# Mutating an antibody Fv against a bacterial helix-turn-helix protein

The target, a bacterial HTH cro/C1-type domain-containing protein: MKKVKQKMIPNSLRKCRRARGLTQKEVAHILGLNTTGLISRWENGVCFPNPLTIIKLAILYRTMADGLFIDLRRSLKDEIHKAEKKLLRKKANYQND

The starting Fv: VH: EVQLVESGGGLVQPGGSLRLSCAASGFTISDYVMHWVRQAPGKGLEWVGLILVARDYIIYDPKFQDRATISADNSKNTAYLQMNSLRAEDTAVYYCARQYYDYLDYWGQGTLVTVSS VL: DIQMTQSPSSLSASVGDRVTITCRASRDSLGNLNWYQQKPGKAPKVLIYYNIMLAEGVPSRFSGSGSGTDYTLTISSLQPEDFATYYCLQPGGKSNTFGQGTKVEIK

The two are predicted to dock like this:
Amino acid sequence: MKKVKQKMIPNSLRKCRRARGLTQKEVAHILGLNTTGLISRWENGVCFPNPLTIIKLAILYRTMADGLFIDLRRSLKDEIHKAEKKLLRKKANYQND
Amino acid sequence: EVQLVESGGGLVQPGGSLRLSCAASGFTISDYVMHWVRQAPGKGLEWVGLILVARDYIIYDPKFQDRATISADNSKNTAYLQMNSLRAEDTAVYYCARQYYDYLDYWGQGTLVTVSS
Amino acid sequence: DIQMTQSPSSLSASVGDRVTITCRASRDSLGNLNWYQQKPGKAPKVLIYYNIMLAEGVPSRFSGSGSGTDYTLTISSLQPEDFATYYCLQPGGKSNTFGQGTKVEIK
């Protein structure tokens, strides 16, 4: 399999589900879904569960919500820290003036 | 400067087939999910399907499942929609769009397919 | 799969008016709702994603709200460039579903 950088939504949903020994059909049933298609799409990173659903999945999979999206968290960490540093420099320059 | 350019539209007889192309520039399609969306004249938007190009993972609206094929060619940086058994109701502008995270951030200008007897 | 009902299907408004457009889903998608703007002869462009987030370059007069099955797009003070057709989009079990659209016209 060729490894490429992707803009799909990075996630550990399939890994966490399998670690709990759950099928997609069982998860769909618990969430009140009639089909497994949406779970498959989440696991493949082609759409994002809403925040409430993310919390439900974290509970079901016995993990914290951002543990389901650890690679996404890592990719966003640098963005947020860069923006925070820029804000802090702006505040320091203003106070020195 | 992300661009998507659809082509391959035109006049087709009922029962015919055609293949639409979506040529991408400014990004590599194997990094993204690509969508096809159509719009009949004077009507709303209708989702056709998607491809996660890196994994050849494809989803179709059930309405098109048995007569549409979505594919991609990474060497040409191009996504495709093949439609068979065309009918008058397939007359529409066909758009391709790039998915970024959870939304379609860039769209092509569309290619018109006219199916008439 | 999920049916999306957008209201109203069309409306006439004046510059400066507050405009509210709703999308109602037949059931909770467990996903996120996005809003798209389309001007005549043009491709759609994203306006709001993840229910409430403004896309880059979208003016703050646009806002999104709602959850579950009921979602709202609000334009706080309509401008001449806002006369367009607006669509919501939401995932379903087997497909992605657009609302039928709301055309906003000059009164």

The structures and binding effects here were all computed, not measured. HC and LC mark the antibody's heavy and light chains, each numbered sequentially, and residues without a prefix belong to the target.

The site spanned the target's N-terminal loop, a helix carrying R41, and the loop from V46 to N50. The HC contacted K7, M8, V46 and the backbone of F48. The LC hydrogen-bonded to R41 and N50 and set a leucine among L31, L33, W42 and T53.

## HC Y32T

For HC Y32T, predicted binding went downward. The tyrosine in CDR-H1 had rested against K7, and the mutant could not be docked reliably. Threonine was probably too short to cover the lysine's long aliphatic chain.

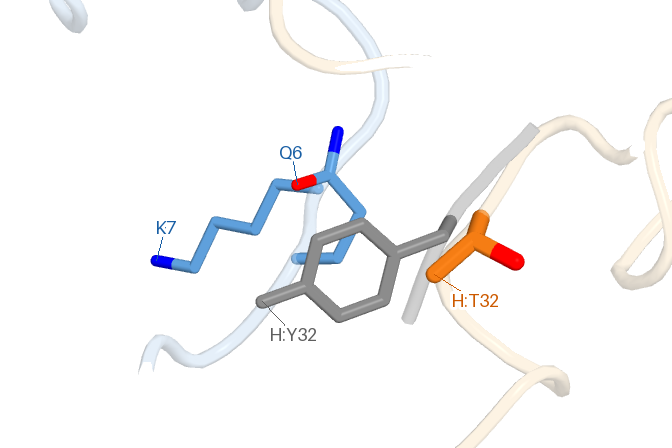
HC Y32T near Q6 and K7, with the old side chain gray, the new one orange and the target's residues blue. The close-ups each come from a single predicted structure, whose polar contacts are dashed; a bond that most other predictions lack is treated as absent in the text.

## LC G93N

Given LC G93N, predicted binding rose. The glycine in CDR-L3 had only grazed T35, G37, L38 and R41. Asparagine hydrogen-bonded to T35 and to the backbone of G37 and L38, suggesting that a small amide suited the exposed polar groups at this helix's start. This mutant became the current lead.

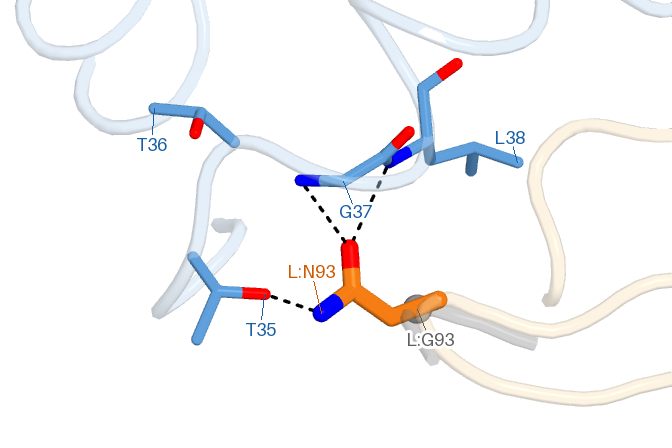
LC G93N beside T35, G37 and L38.

## HC Y101R

With HC Y101R, binding was likely to be comparable to the lead's. The tyrosine in CDR-H3 had leaned on L72, whereas arginine merely brushed M8, I9, L76 and E79. HC D102 lost its bond to the F48 backbone, and HC R55 sat near the similarly charged R14. The mutation was not kept.

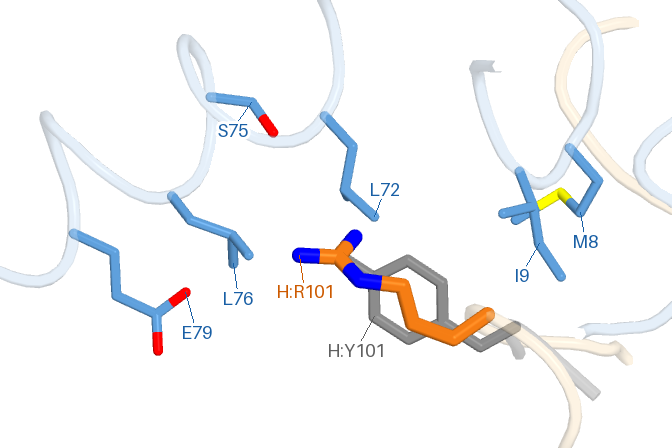
HC Y101R with M8, I9, L72, L76 and E79.

## HC Y101S

As a result of HC Y101S, predicted affinity was neither gained nor lost. Serine traded the L72 contact for hydrogen bonds to Q6, and LC N93 gained a backbone bond to R41, but HC D102 again lost its bond to F48. The changes may have cancelled out, and the lead stood.

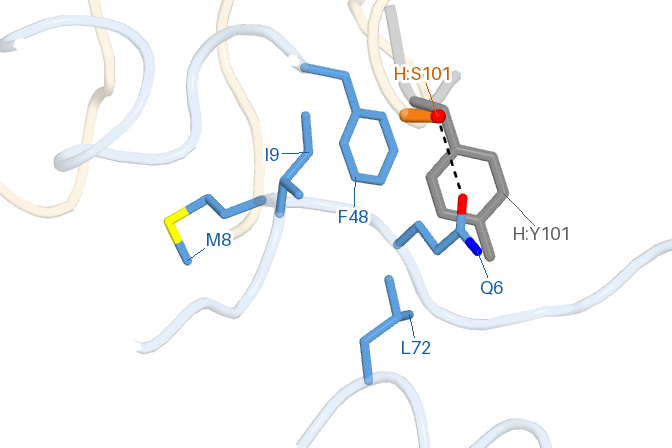
HC Y101S with Q6, F48 and L72.

## LC N96E

Once LC N96E was made, the Fv was expected to grip far more loosely than the lead. The asparagine in CDR-L3 had hydrogen-bonded to R41. Glutamate might seem a natural partner for arginine, yet no dependable complex emerged. Perhaps the longer, charged side chain did not fit. It was dropped.

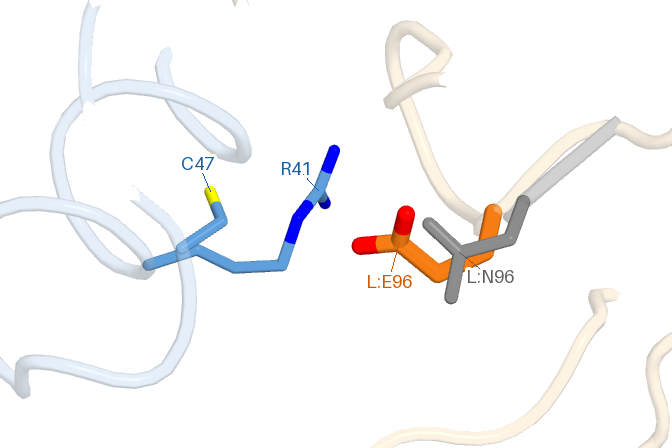
LC N96E near R41 and C47.

## LC L30V and LC S95E

LC L30V with LC S95E came out far weaker than the lead in the prediction. The leucine in CDR-L1 had filled the patch around W42, while the backbone of LC S95 bonded to R41. The mutant's position on the target was uncertain. Shortening the leucine, adding a charge, or both could have been responsible, and neither was kept.

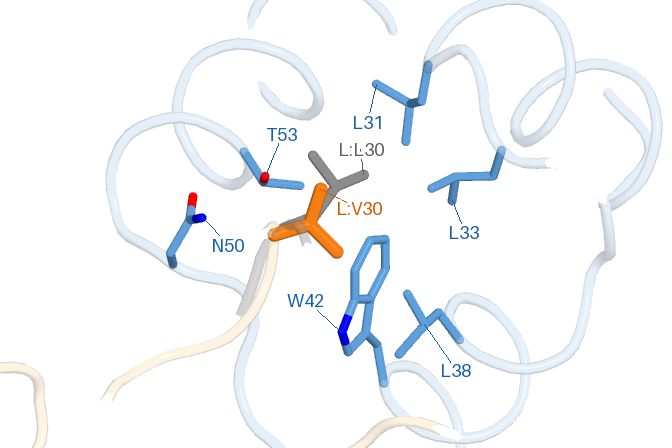
LC L30V among L31, L33, W42 and T53.

## HC L52S

For HC L52S, predicted binding went sharply downward. This CDR-H2 leucine had lain against M8 and V46, and the mutant found no convincing placement. A hydroxyl was plausibly a poor match for those nonpolar neighbors, so leucine stayed.

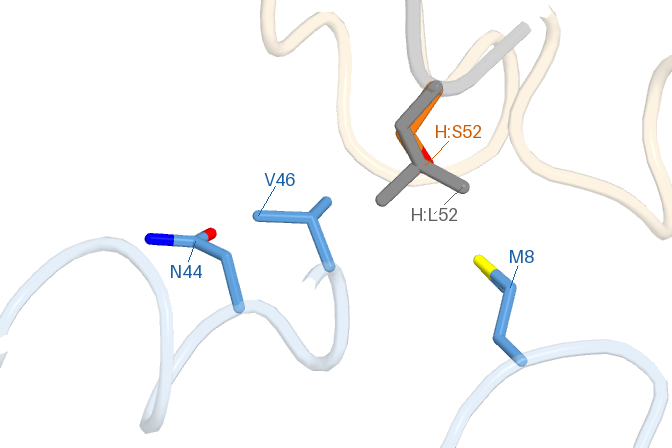
HC L52S near M8, N44 and V46.

## HC Y101G

Given HC Y101G, predicted binding dropped steeply, and the complex became uncertain. Losing the L72 contact seemed an insufficient explanation, since arginine and serine had also given it up. Glycine may instead have made CDR-H3 too flexible. It was discarded.

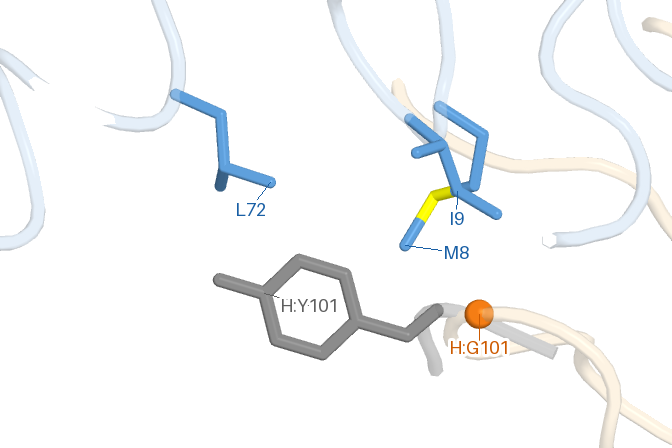
HC Y101G laid onto the earlier design's pose, with M8, I9 and L72.

## LC L30W

With LC L30W, binding was likely to be far poorer, and no trustworthy arrangement was found. Besides its nonpolar contacts, the leucine had made backbone hydrogen bonds to N50 and T53. A bulky indole probably could not fit while preserving them, and the lead kept its leucine.

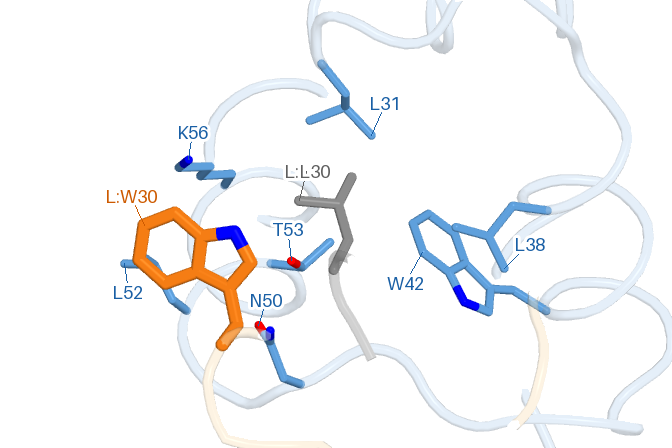
LC L30W laid onto the earlier design's pose, with L31, W42, N50 and T53.

## HC L52N and LC N93G

As a result of HC L52N and LC N93G, much predicted affinity was lost. The pair put another polar group beside M8 and V46 and removed the amide that had bonded around T35. The mutant docked unreliably and was set aside. Both changes were plausible causes, though the starting Fv had managed with that glycine.

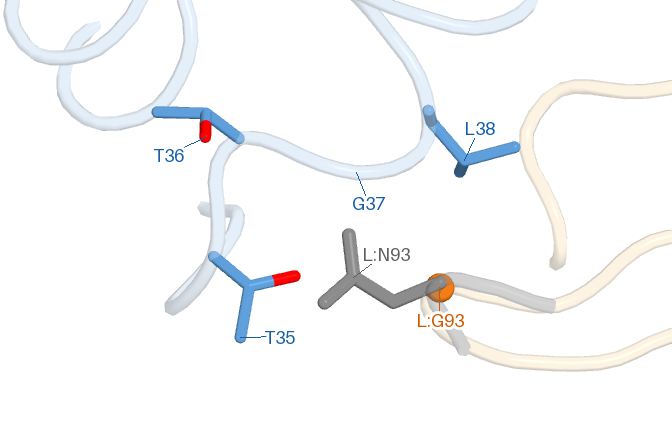
LC N93G beside T35, G37 and L38.

## HC R55I and LC S29I

Once HC R55I and LC S29I were made, the modelled grip was far looser than the lead's. The arginine had only skimmed N44, and the serine L38, yet the mutant had no well-defined binding position. Such faint contacts did not explain the loss, and both mutations were dropped.

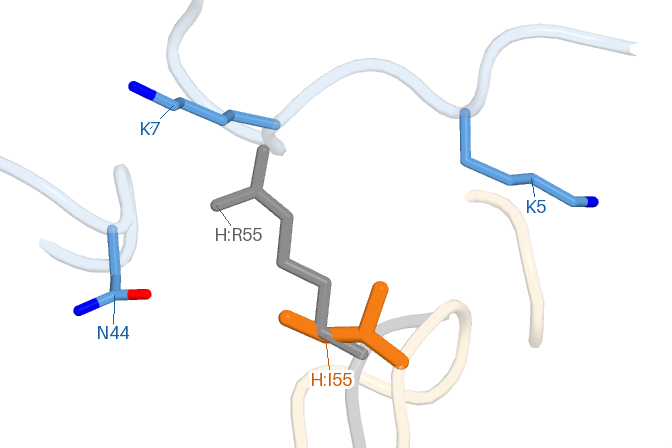
HC R55I laid onto the earlier design's pose, with K5, K7 and N44.

## HC Q99N and HC Y101R

HC Q99N with HC Y101R was predicted to be stronger than the lead. The shorter amide at HC 99 kept its bond to the V46 backbone. In place of tyrosine's contact with L72, the arginine bonded to the backbone of Q6 and K7 and lay against I9. HC Y100 gained contact with K7, LC D28 with N50, and LC N93 with R41, while LC N96 lost its R41 bond and HC L52 left V46.

Arginine alone had made no clear difference, so asparagine may have let the loop settle against the target's N-terminal segment, but HC Q99N was never tested alone. The double mutant became the current lead.

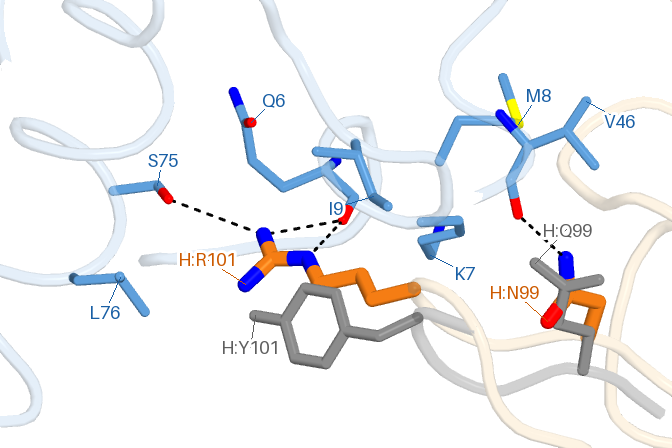
HC Q99N and HC Y101R with Q6, K7, I9 and V46.

## LC N96W

For LC N96W, predicted binding went sharply downward, leaving no credible complex. The asparagine by now scarcely reached R41, so a lost hydrogen bond could not account for this. The position may have needed asparagine's size and shape to support CDR-L3. The lead was unchanged.

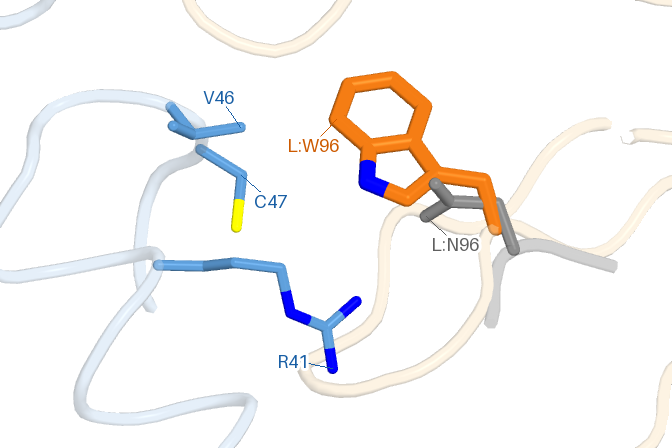
LC N96W laid onto the earlier design's pose, with R41, V46 and C47.

## LC R27H and LC N96G

Given LC R27H and LC N96G, predicted binding fell heavily. The original residues had only grazed L33 and R41, respectively, and neither replacement held a consistent contact. HC D31 gained contact with K7, but LC D28 and LC G31 lost bonds to N50, as did LC N93 to R41. The LC loops may have shifted, though neither mutation could be singled out. Neither was retained.

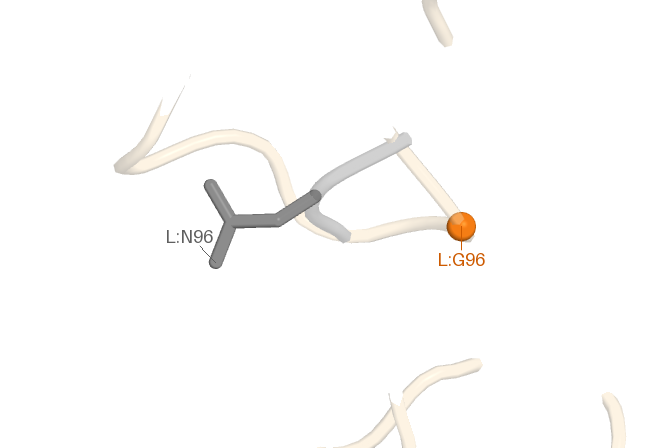
LC N96G, with the old binder laid onto the new pose and no target residue close enough to draw.

## HC D102F

With HC D102F, binding was likely to be poorer. The aspartate in CDR-H3 had touched C47 and F48 and bonded to the F48 backbone. Phenylalanine kept only the packing against F48. Nearby contacts rearranged too: HC N99 lost its V46 bond, and HC Y32 left K7. This stretch of backbone apparently favored polar partners, so aspartate stayed.

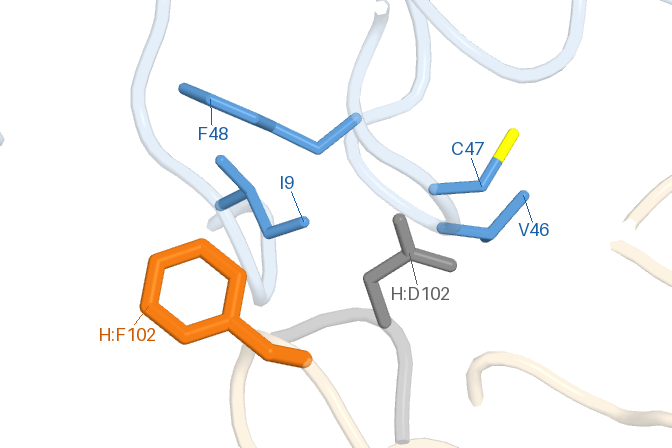
HC D102F with V46, C47 and F48.

## HC L52A

As a result of HC L52A, predicted affinity was gained. Leucine had been pressing on M8 and N44, whereas alanine hardly touched M8 and V46. HC A54 now met K5 and HC R55 bonded to the K2 backbone, although LC D28 lost its N50 bond.

A smaller side chain may have let CDR-H2 approach the N-terminus. Unlike serine and asparagine, alanine added no polar group, though those were tested on an earlier lead. This mutant became the current lead.

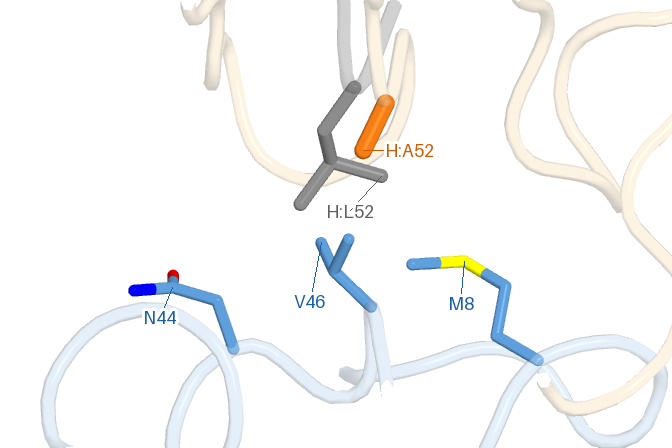
HC L52A near M8, N44 and V46.

## The resulting Fv

The best design carried HC L52A, HC Q99N, HC Y101R and LC G93N. It had a confidently modelled interface and was predicted to bind far better than the start.

Its sequence: VH: EVQLVESGGGLVQPGGSLRLSCAASGFTISDYVMHWVRQAPGKGLEWVGLIAVARDYIIYDPKFQDRATISADNSKNTAYLQMNSLRAEDTAVYYCARNYRDYLDYWGQGTLVTVSS VL: DIQMTQSPSSLSASVGDRVTITCRASRDSLGNLNWYQQKPGKAPKVLIYYNIMLAEGVPSRFSGSGSGTDYTLTISSLQPEDFATYYCLQPGNKSNTFGQGTKVEIK

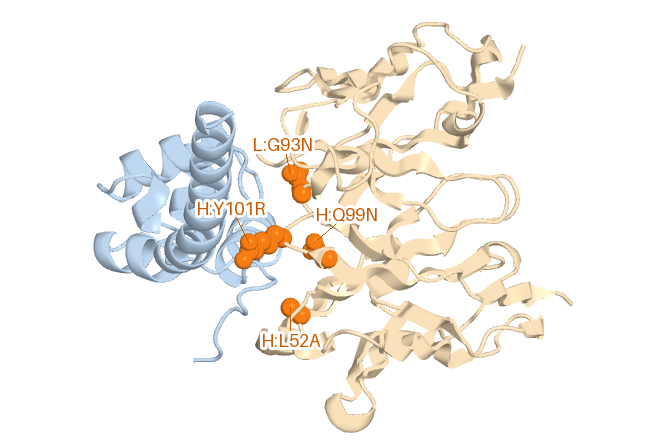
The final complex, with the target pale blue, the binder pale orange and the side chains that differ from the start as orange spheres.

## What the target wants from a binder

The predictions favored partners for the target's exposed backbone: HC N99 at V46, HC D102 at F48, and HC R101, in combination with HC N99, along Q6 to M8. They favored leucine at LC 30 for the W42 patch, tyrosine at HC 32 against K7, and a small nonpolar residue at HC 52. In the final model, HC D31 and HC D56 also formed salt bridges with K5 and K2.

In CDR-L3, whose backbone held R41, the predictions favored asparagine at LC 93 and LC 96, although the early bonds from both side chains did not persist. They argued against replacing LC N96, and against polar residues at HC 52, glycine at HC 101, and large aromatics at LC 30 or HC 102.